# Shaping a minibinder for glutamyl-tRNA amidotransferase

The target was glutamyl-tRNA amidotransferase from Candidatus Marinimicrobia.

Target sequence: MNFVEQLNESLKAAMRSKNQVQLKVIRELKTRIKMWEIDQIKEAGETDFIKLVQTAAKQRKEAIDLYQKGDRQDLVENEQAELDLLETYLPQMLTAPEVADLVAAVILETRAKSISDIGKVMPVVMQRAAGRADGKLIQQLVRTKLQHG

Starting binder sequence: SDKEILRKLKSILIAFGEALLKQAKGRRNIKERRKLEEEFNREVKKVDNKEEAERAKLILKVIKKAEEDDADEEEAKEIIKLVEEFFARRRQ

Structure prediction before any mutation:
């Protein structure tokens, strides 16, 4: 089921259960997707959807920080509930050990031996990570592995 | 100028959104809807900037999909807000 169908089905379920947190988040995501598609003059793909969800999640994290500093725990709880729901749409991030294993596998497959080979290693690792790892972490691990042989 | 034509297109698209809201409330008006589409098609052809014309057409496509899906009042209101936000961002 693609993300559009998933959102539409989740909206119907939220309407039946009258889950106000879920209704708000799903409607916001659908609106952000529509606006993005109009701005870009193209259909959103899964990577575009993930970025939009990440932006919405970041806004909740910033609001939580602000409300904690203002001692507004009631608002923190509201934002946390929305954040938890948003995070269910994000792929599970690779752990640092999982990224290290991926990097080692790609270095072996490409027969890379030194830092001069970084240009043939990085694109393959980035493709296989599929957005599930921080690009800076990947680059750091690739450089470390190629420098130590 | 495109600025004046786009202003007219905004008004037409807002009227489409309001017709969608009326449909959600059970107050469908097919003649009004048909007139809006005819006026939209006439005005969008006058736009020189191809990307702006395409974006206006994409907004109308969003409204038509919501009509087909029997959007409720809240979705219709969100679509009106989307139209307003889209054109507000482009006035500057």
């Amino acid at each position: 089921m693609n993300f559009v169908e998933q959102l539409n089905e989740s909206l119907k379920a939220a309407m039946r259960s009258k889950n106000q947190v879920q209704l708000k988040v799903i409607r916001e995501l659908k609106t952000r997707i529509k606006m993005w598609e109009i701005d870009q003059i193209k259909e959103a793909g899964e990577t575009d959807f993930i970025k939009l969800v990440q932006t919405a999640a970041k806004q909740r994290k910033e609001a939580i920080d602000l409300y904690q500093k203002g001692d507004r725990q009631d608002l923190v709880e509201n934002e946390q509930a929305e954040l938890d729901l948003l995070e269910t749409y994000l792929p599970q991030m690779l752990t640092a050990p999982e990224v290290a294993d991926l990097v080692a596998a790609v270095i072996l497959e490409t027969r890379a031996k030194s830092i001069s080979d970084i240009g043939k290693v990085m694109p393959v690792v980035m493709q296989r990570a599929a957005g599930r790892a921080d690009g800076k972490l990947i680059q750091q691990l690739v450089r470390t592995k190629l420098q130590h042989g | 100028s495109d600025k004046e034509i786009l202003r007219k297109l905004k008004s037409i698209l807002i009227a489409f959104g309001e017709a969608l809201l009326k449909q959600a409330k059970g107050r469908r008006n097919i003649k009004e809807r048909r007139k809006l589409e005819e006026e939209f098609n006439r005005e969008v052809k006058k736009v020189d900037n191809k990307e702006e014309a395409e974006r206006a057409k994409l907004i109308l496509k969003v409204i038509k999909k919501a009509e087909e899906d029997d959007a409720d009042e809240e979705e219709a209101k969100e679509i009106i807000k989307l139209v307003e936000e889209f054109f507000a961002r482009r006035r500057q």

All structures and binding changes here came from a computational model's assessment of each variant's interface, so none was measured.

## Around the target's Met35 and Ile41

The first trial put lysine in place of the binder's Arg89, a loop residue that grazed the target's Met35 and Asp39. Relative to the parent sequence, meaning the best design so far, this made a poorer predicted binder. Lys89 kept the positive charge but found no lasting contact, perhaps because it lacked arginine's reach.

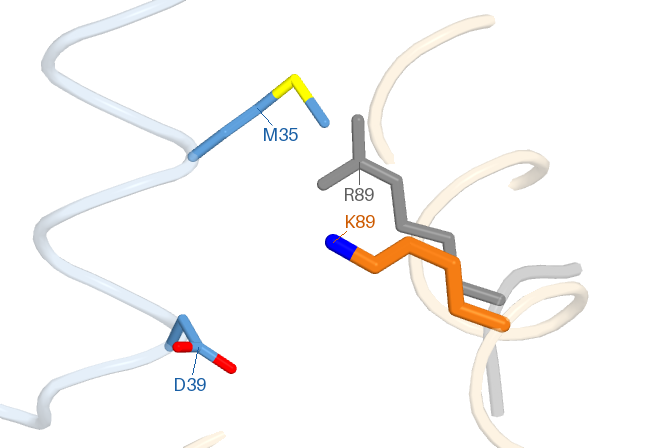
Lysine (orange) in place of the binder's Arg89 (gray), with the target's Met35 and Asp39 in blue. Dashes in these pictures mark polar contacts in a single prediction; the text follows the consensus of the predictions, so the two can differ.

Next came glycine in place of Glu54 on binder helix 3 and asparagine in place of Glu85 on helix 4. Glu54 had rested against the target's Ile41, while Glu85 skimmed its Met35. Predicted affinity was severely compromised, and no reliable binding arrangement emerged. Both replacements favor helices less than glutamate does, but neither could be blamed individually.

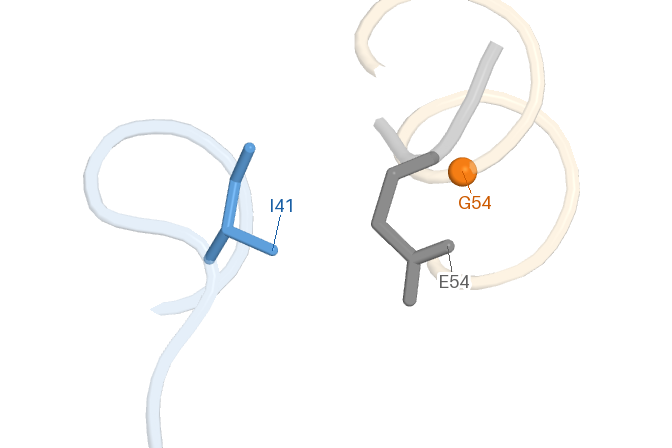
Glycine in place of the binder's Glu54, with the target's Ile41.

The binder was then altered with aspartate in place of Glu54, beside the target's Ile41, and glutamate in place of Leu82, which lay on helix 4 against the target's Lys34. Its modelled grip loosened. The binder shifted, its Asp54 and Leu58 lost hold of the target's Ile41, and Glu82 met the target's Thr31 and Met35. Binder Glu78 also landed beside target Glu28, where like charges may have repelled.

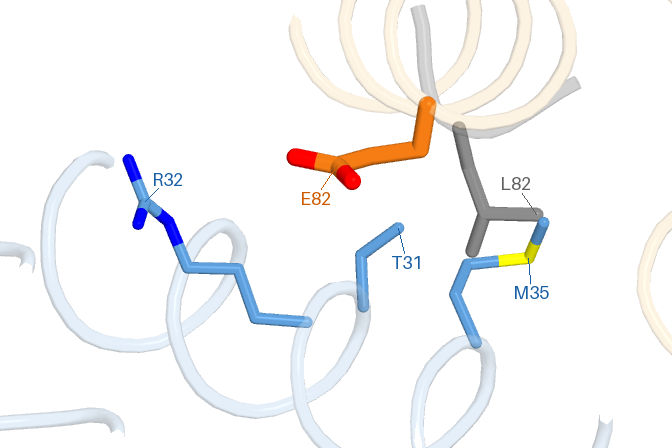
Glutamate in place of the binder's Leu82 near the target's Thr31, Arg32 and Met35, with the parent overlaid on the variant's pose.

Proline in place of the binder's Leu82, the neighbor of target Lys34, was tried alone. The variant was predicted to bind far more poorly than the parent sequence and could not be placed with confidence. Proline lacks the backbone hydrogen that helical bonding requires, so it probably distorted helix 4.

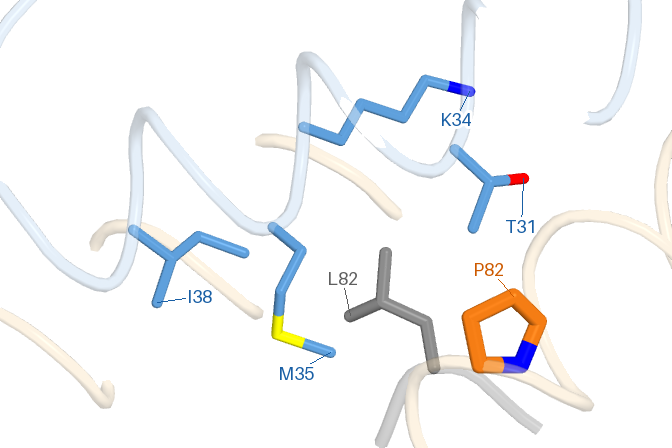
Proline in place of the binder's Leu82, overlaid on the parent's pose, with the target's Thr31, Lys34, Met35 and Ile38.

Another trial combined proline in place of Ile59 on binder helix 3 with phenylalanine in place of Leu82 and leucine in place of Phe86 on helix 4. On the target, Ile59 had touched Ile38, Leu82 had touched Lys34, and Phe86 had covered Met35 and Ile38. Computed affinity fell sharply, leaving no trustworthy pose. A proline within helix 3 was a plausible cause, though the other swaps could have contributed.

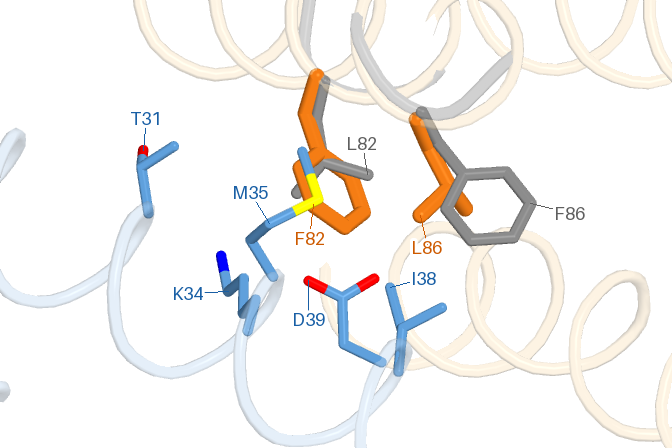
Phenylalanine and leucine in place of the binder's Leu82 and Phe86, overlaid on the parent's pose, with the target's Thr31, Lys34, Met35, Ile38 and Asp39.

## The target's Arg27 and the helix beyond it

The binder next received tyrosine in place of both Glu54 and helix 4's Glu74, which had leaned on the target's Ile41 and Arg27 respectively. Its predicted hold weakened. Tyr54 only brushed Ile41, Tyr74 had no stable partner, and binder Phe86 lost target Met35. The bulky rings may have fitted less easily than the flexible glutamates.

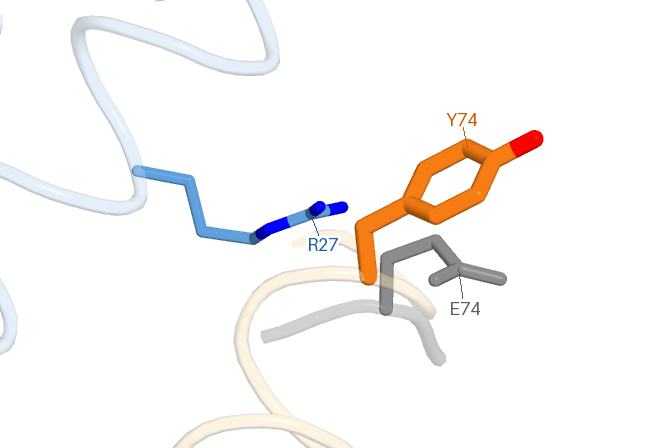
Tyrosine in place of the binder's Glu74, with the target's Arg27.

Serine in place of the binder's Asp72, a loop residue salt-bridged to target Arg27, came with threonine in place of Leu82, beside target Lys34. The pair made a much poorer predicted binder than the parent sequence, with no dependable pose. Removing a charge pair and putting a small polar group at a hydrophobic position could each have hurt.

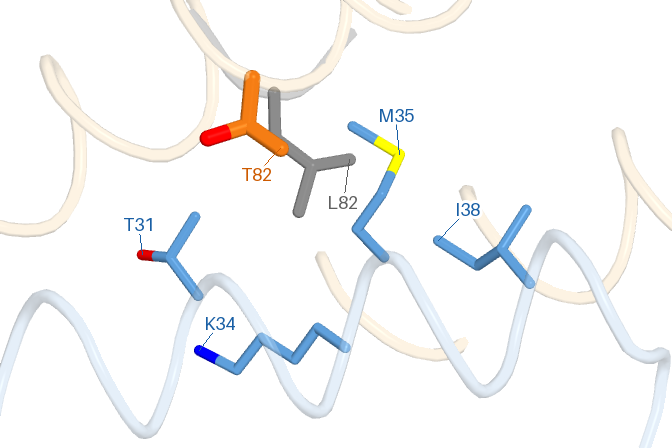
Threonine in place of the binder's Leu82, overlaid on the parent's pose, with the target's Thr31, Lys34, Met35 and Ile38.

The following trial put isoleucine in place of the binder's Arg55, aspartate in place of Val62 and glutamate in place of Asp72. From helix 3, Arg55 had hydrogen-bonded to the target backbone at Ile38 and Asp39 and lain against Ile38 and Ile41. Val62 had touched target Lys34, and Asp72 had paired with target Arg27. Expected affinity was badly compromised, and the binder's position became uncertain. Isoleucine's side chain cannot make arginine's hydrogen bonds, which may have been part of the cost.

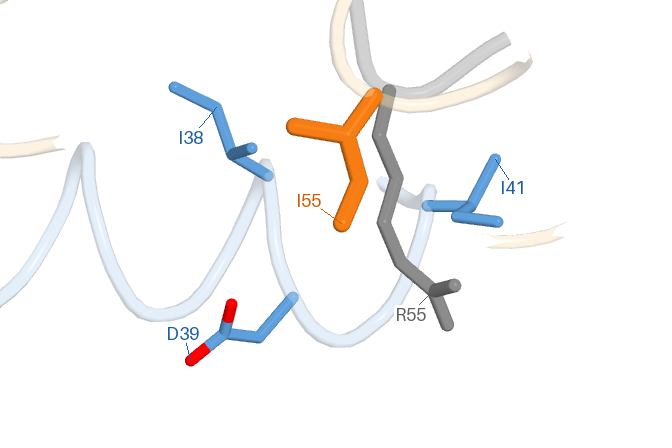
Isoleucine in place of the binder's Arg55, with the target's Ile38, Asp39 and Ile41.

The binder then took alanine in place of Asp72, the partner of target Arg27, and aspartate in place of Glu75, a helix 4 residue without a regular contact. Its modelled grip stayed about the same, and the parent sequence was kept. Ala72 let go, but Asp75 picked up the salt bridge to Arg27, suggesting that one nearby acid could cover for another. Binder Glu78 also gained a hydrogen bond to target Thr31, and binder Glu85 settled against target Met35.

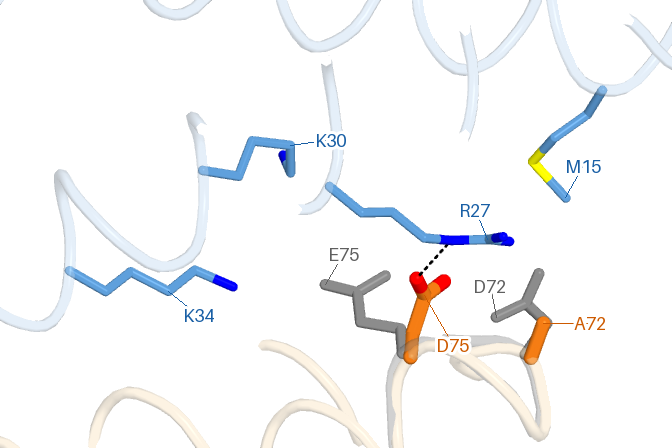
Aspartate and alanine in place of the binder's Glu75 and Asp72, with the target's Met15, Arg27, Lys30 and Lys34.

## The surface around the target's Lys34 and Ile38

Tyrosine in place of the binder's Leu82 changed only that neighbor of target Lys34. Compared with the parent sequence, it made a far poorer binder in the model, and no convincing complex formed. The site was probably ill suited to a large, rigid ring with a polar tip.

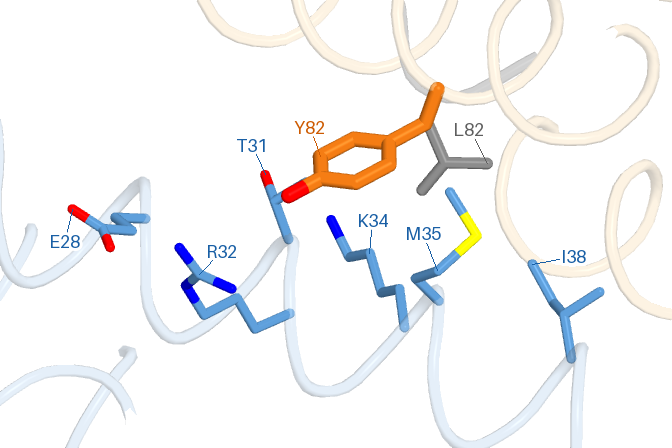
Tyrosine in place of the binder's Leu82, overlaid on the parent's pose, with target residues including Thr31, Lys34, Met35 and Ile38.

Aspartate in place of the binder's Glu54 was then joined by phenylalanine in place of Leu82 and proline in place of Phe86. The old residues had touched, in turn, the target's Ile41, its Lys34, and its Met35 and Ile38. Predicted affinity dropped steeply. With no reliable pose, contacts could not explain the loss, though a proline in helix 4 and extra bulk at position 82 were both suspects.

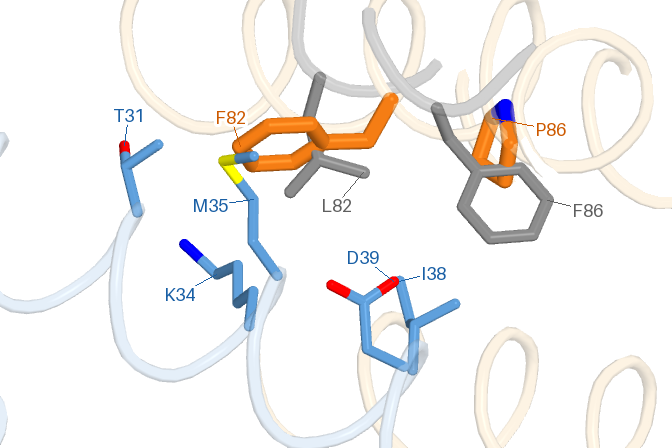
Phenylalanine and proline in place of the binder's Leu82 and Phe86, with the target's Thr31, Lys34, Met35, Ile38 and Asp39.

The binder was next altered with leucine in place of Val47, glutamine in place of Leu58 and isoleucine in place of Val62. Val47 sat in a loop without a steady target partner, while on helix 3, Leu58 touched the target's Ile38 and Ile41 and Val62 touched its Lys34. The predicted grip tightened, and all three swaps entered the parent sequence.

Leu47 remained unengaged, Gln58 lay against target Glu37 and Ile38, and Ile62 reached target Ile38 as well as Lys34. Binder Glu75 gained a salt bridge to target Lys30, and binder Ile79 and Leu82 added packing, although Phe86 lost target Met35. Isoleucine's extra carbon may have filled a gap, but no swap was tested separately.

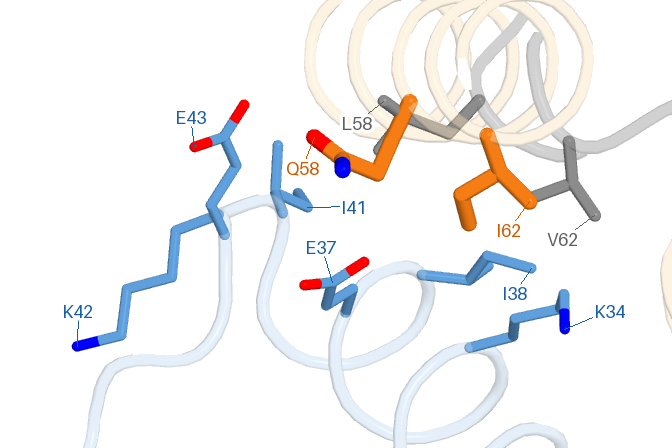
Glutamine and isoleucine in place of the binder's Leu58 and Val62, with target residues including Lys34, Glu37, Ile38 and Ile41.

Isoleucine in place of the binder's Leu82 followed, at a point when the leucine touched the target's Lys34, Met35 and Ile38. This made a better predicted binder than the parent sequence and was carried forward. Ile82 kept Lys34 and Met35 but gave up Ile38, while binder Glu78 came to rest on target Thr31. Since the two side chains are equal in size and both hydrophobic, the benefit probably came from shape.

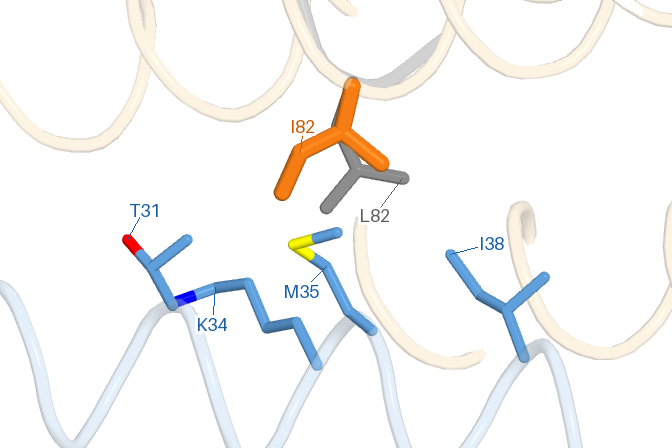
Isoleucine in place of the binder's Leu82, with the target's Thr31, Lys34, Met35 and Ile38.

The next trial put histidine in place of the binder's Gln58, phenylalanine in place of helix 4's Glu78 and methionine in place of Ile82. On the target, Gln58 had touched Glu37, Ile38 and Lys42, Glu78 had touched Thr31, and Ile82 had touched Lys34 and Met35. Computed affinity was heavily compromised. Of those partners, His58 kept only Ile38 and Met82 only Met35, while Phe78 spread across target Glu28, Thr31 and Arg32. The binder moved and its Glu75 lost the bridge to target Lys30, so the new side chains may have pulled the helices out of alignment with the target.

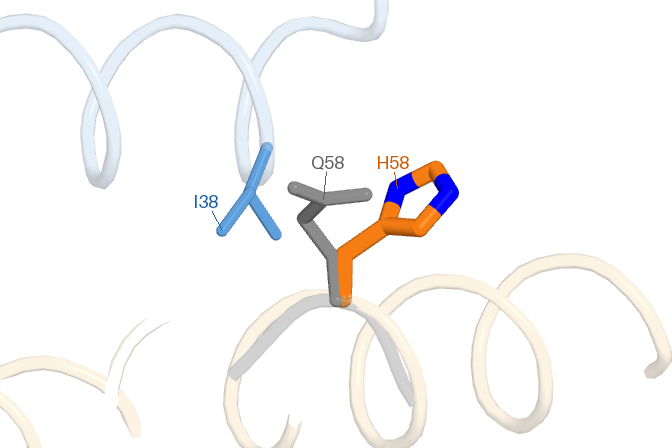
Histidine in place of the binder's Gln58 near the target's Ile38, with the parent overlaid on the variant's pose.

## The charged borders of the interface

The binder then received arginine in place of Lys65, which reached from helix 3 to form a salt bridge with target Glu43, and tyrosine in place of Phe87, a helix 4 residue with no lasting target contact. Its modelled hold strengthened, and both swaps joined the parent sequence. Arg65 bridged the target's Glu37 as well as Glu43, while Tyr87 stayed unengaged. Binder Glu51 took over from Glu54 against target Ile41, and Gln58 lost target Glu37 and Ile38. Arginine's broad charged group seemed the likelier source of the gain, though its effect was not isolated.

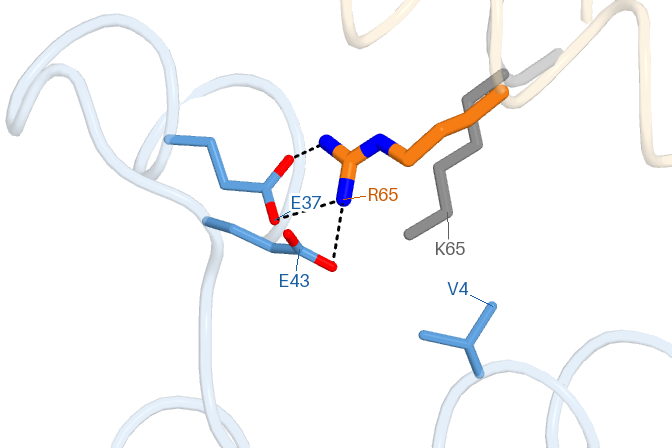
Arginine in place of the binder's Lys65, with the target's Val4, Glu37 and Glu43.

Glycine in place of the binder's Glu54, by now only grazing target Ile41, was paired with glutamine in place of Glu74, which lay against target Arg27. Predicted affinity was essentially unaltered, and neither swap was kept. Gln74 still leaned on Arg27, suggesting that this contact did not need a charge. Binder Gln58 regained target Glu37 and hydrogen-bonded to the backbone of target Lys42, while Ile82 lost target Met35. Glycine at position 54 thus appeared tolerable in this setting.

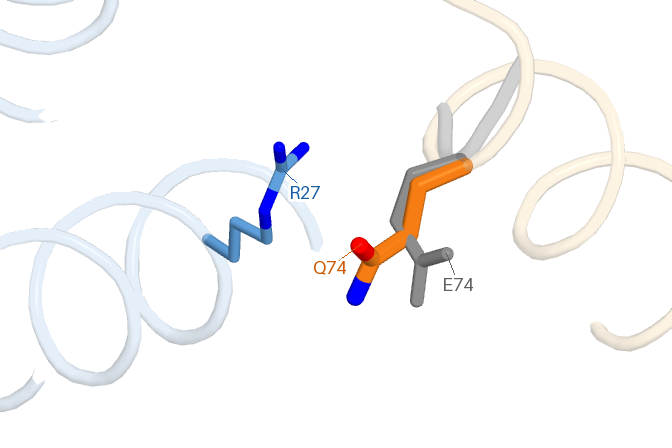
Glutamine in place of the binder's Glu74, with the target's Arg27.

Glutamine in place of the binder's Glu75 changed a residue that formed salt bridges with the target's Lys30 and Lys34. The result was predicted to be a much poorer binder than the parent sequence. Gln75 merely brushed target Leu11 and Lys30. The binder also lost Asp69's hydrogen bond to target Asn8 and Asp72's bridge to target Arg27. Glutamine is close to glutamate in size, so the negative charge was probably what secured this region.

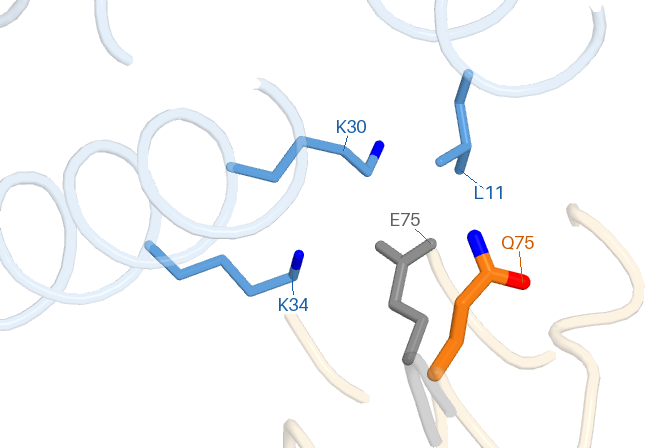
Glutamine in place of the binder's Glu75, with the target's Leu11, Lys30 and Lys34.

The binder was also altered with alanine in place of Leu13, lysine in place of Arg55 and aspartate in place of Glu78. Leu13, on helix 1, had no regular target contact. Arg55 had hydrogen-bonded to the target backbone at Ile38 and Asp39, and Glu78 to target Thr31. The predicted grip loosened. Ala13 stayed unengaged and Asp78 kept its bond, but Lys55 rested on target Asp39 and Ile41 without the backbone bonds. Their loss was a likely cause, although the smaller Ala13 might also have weakened the binder's fold.

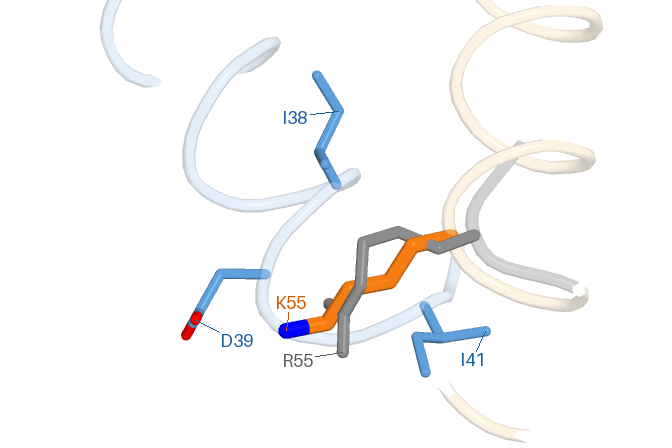
Lysine in place of the binder's Arg55, with the target's Ile38, Asp39 and Ile41.

## The interface as a whole

The best design carried Leu47, Gln58, Ile62, Arg65, Ile82 and Tyr87. It was predicted to bind far better than the starting binder, with a confidently modelled interface.

Final binder sequence: SDKEILRKLKSILIAFGEALLKQAKGRRNIKERRKLEEEFNREVKKLDNKEEAERAKQILKIIKRAEEDDADEEEAKEIIKIVEEFYARRRQ

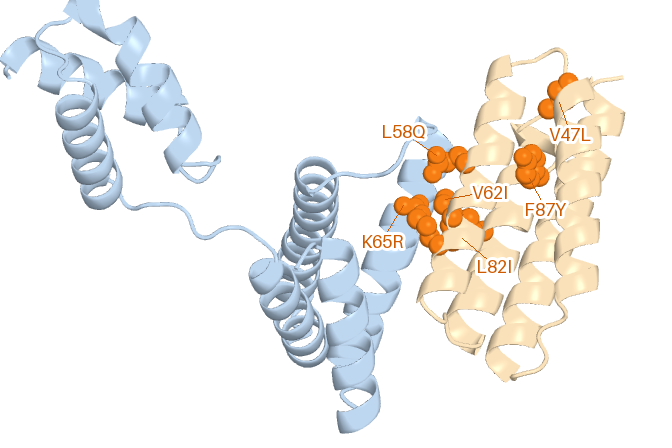
The final complex, with the target in pale blue, the binder in pale orange and the side chains that differ from the start as orange spheres.

The predictions favored a hydrophobic center on binder helices 3 and 4, with Ile59, Ile62, Ile79, Ile82 and Phe86 covering the target's Thr31, Lys34, Met35 and Ile38. Position 82 did best with a medium-sized, branched hydrophobic side chain, isoleucine ahead of leucine.

Around that center, they favored complementary polar groups: a negative charge at binder position 75 for the target's Lys30 and Lys34, an acid such as Asp72 within reach of its Arg27, and arginine at binder position 65 for its Glu37 and Glu43. The preferred design also kept Arg55 for hydrogen bonds to the target backbone, and Asp69 and Glu78 for bonds to target Asn8 and Thr31.

The clearest things to avoid, by these predictions, were neutralizing the binder's Glu75, putting proline or tyrosine at position 82 and, less severely, trading Arg89 for lysine. Combinations that placed proline elsewhere in the interface helices, made position 82 polar or replaced Arg55 were also disfavored.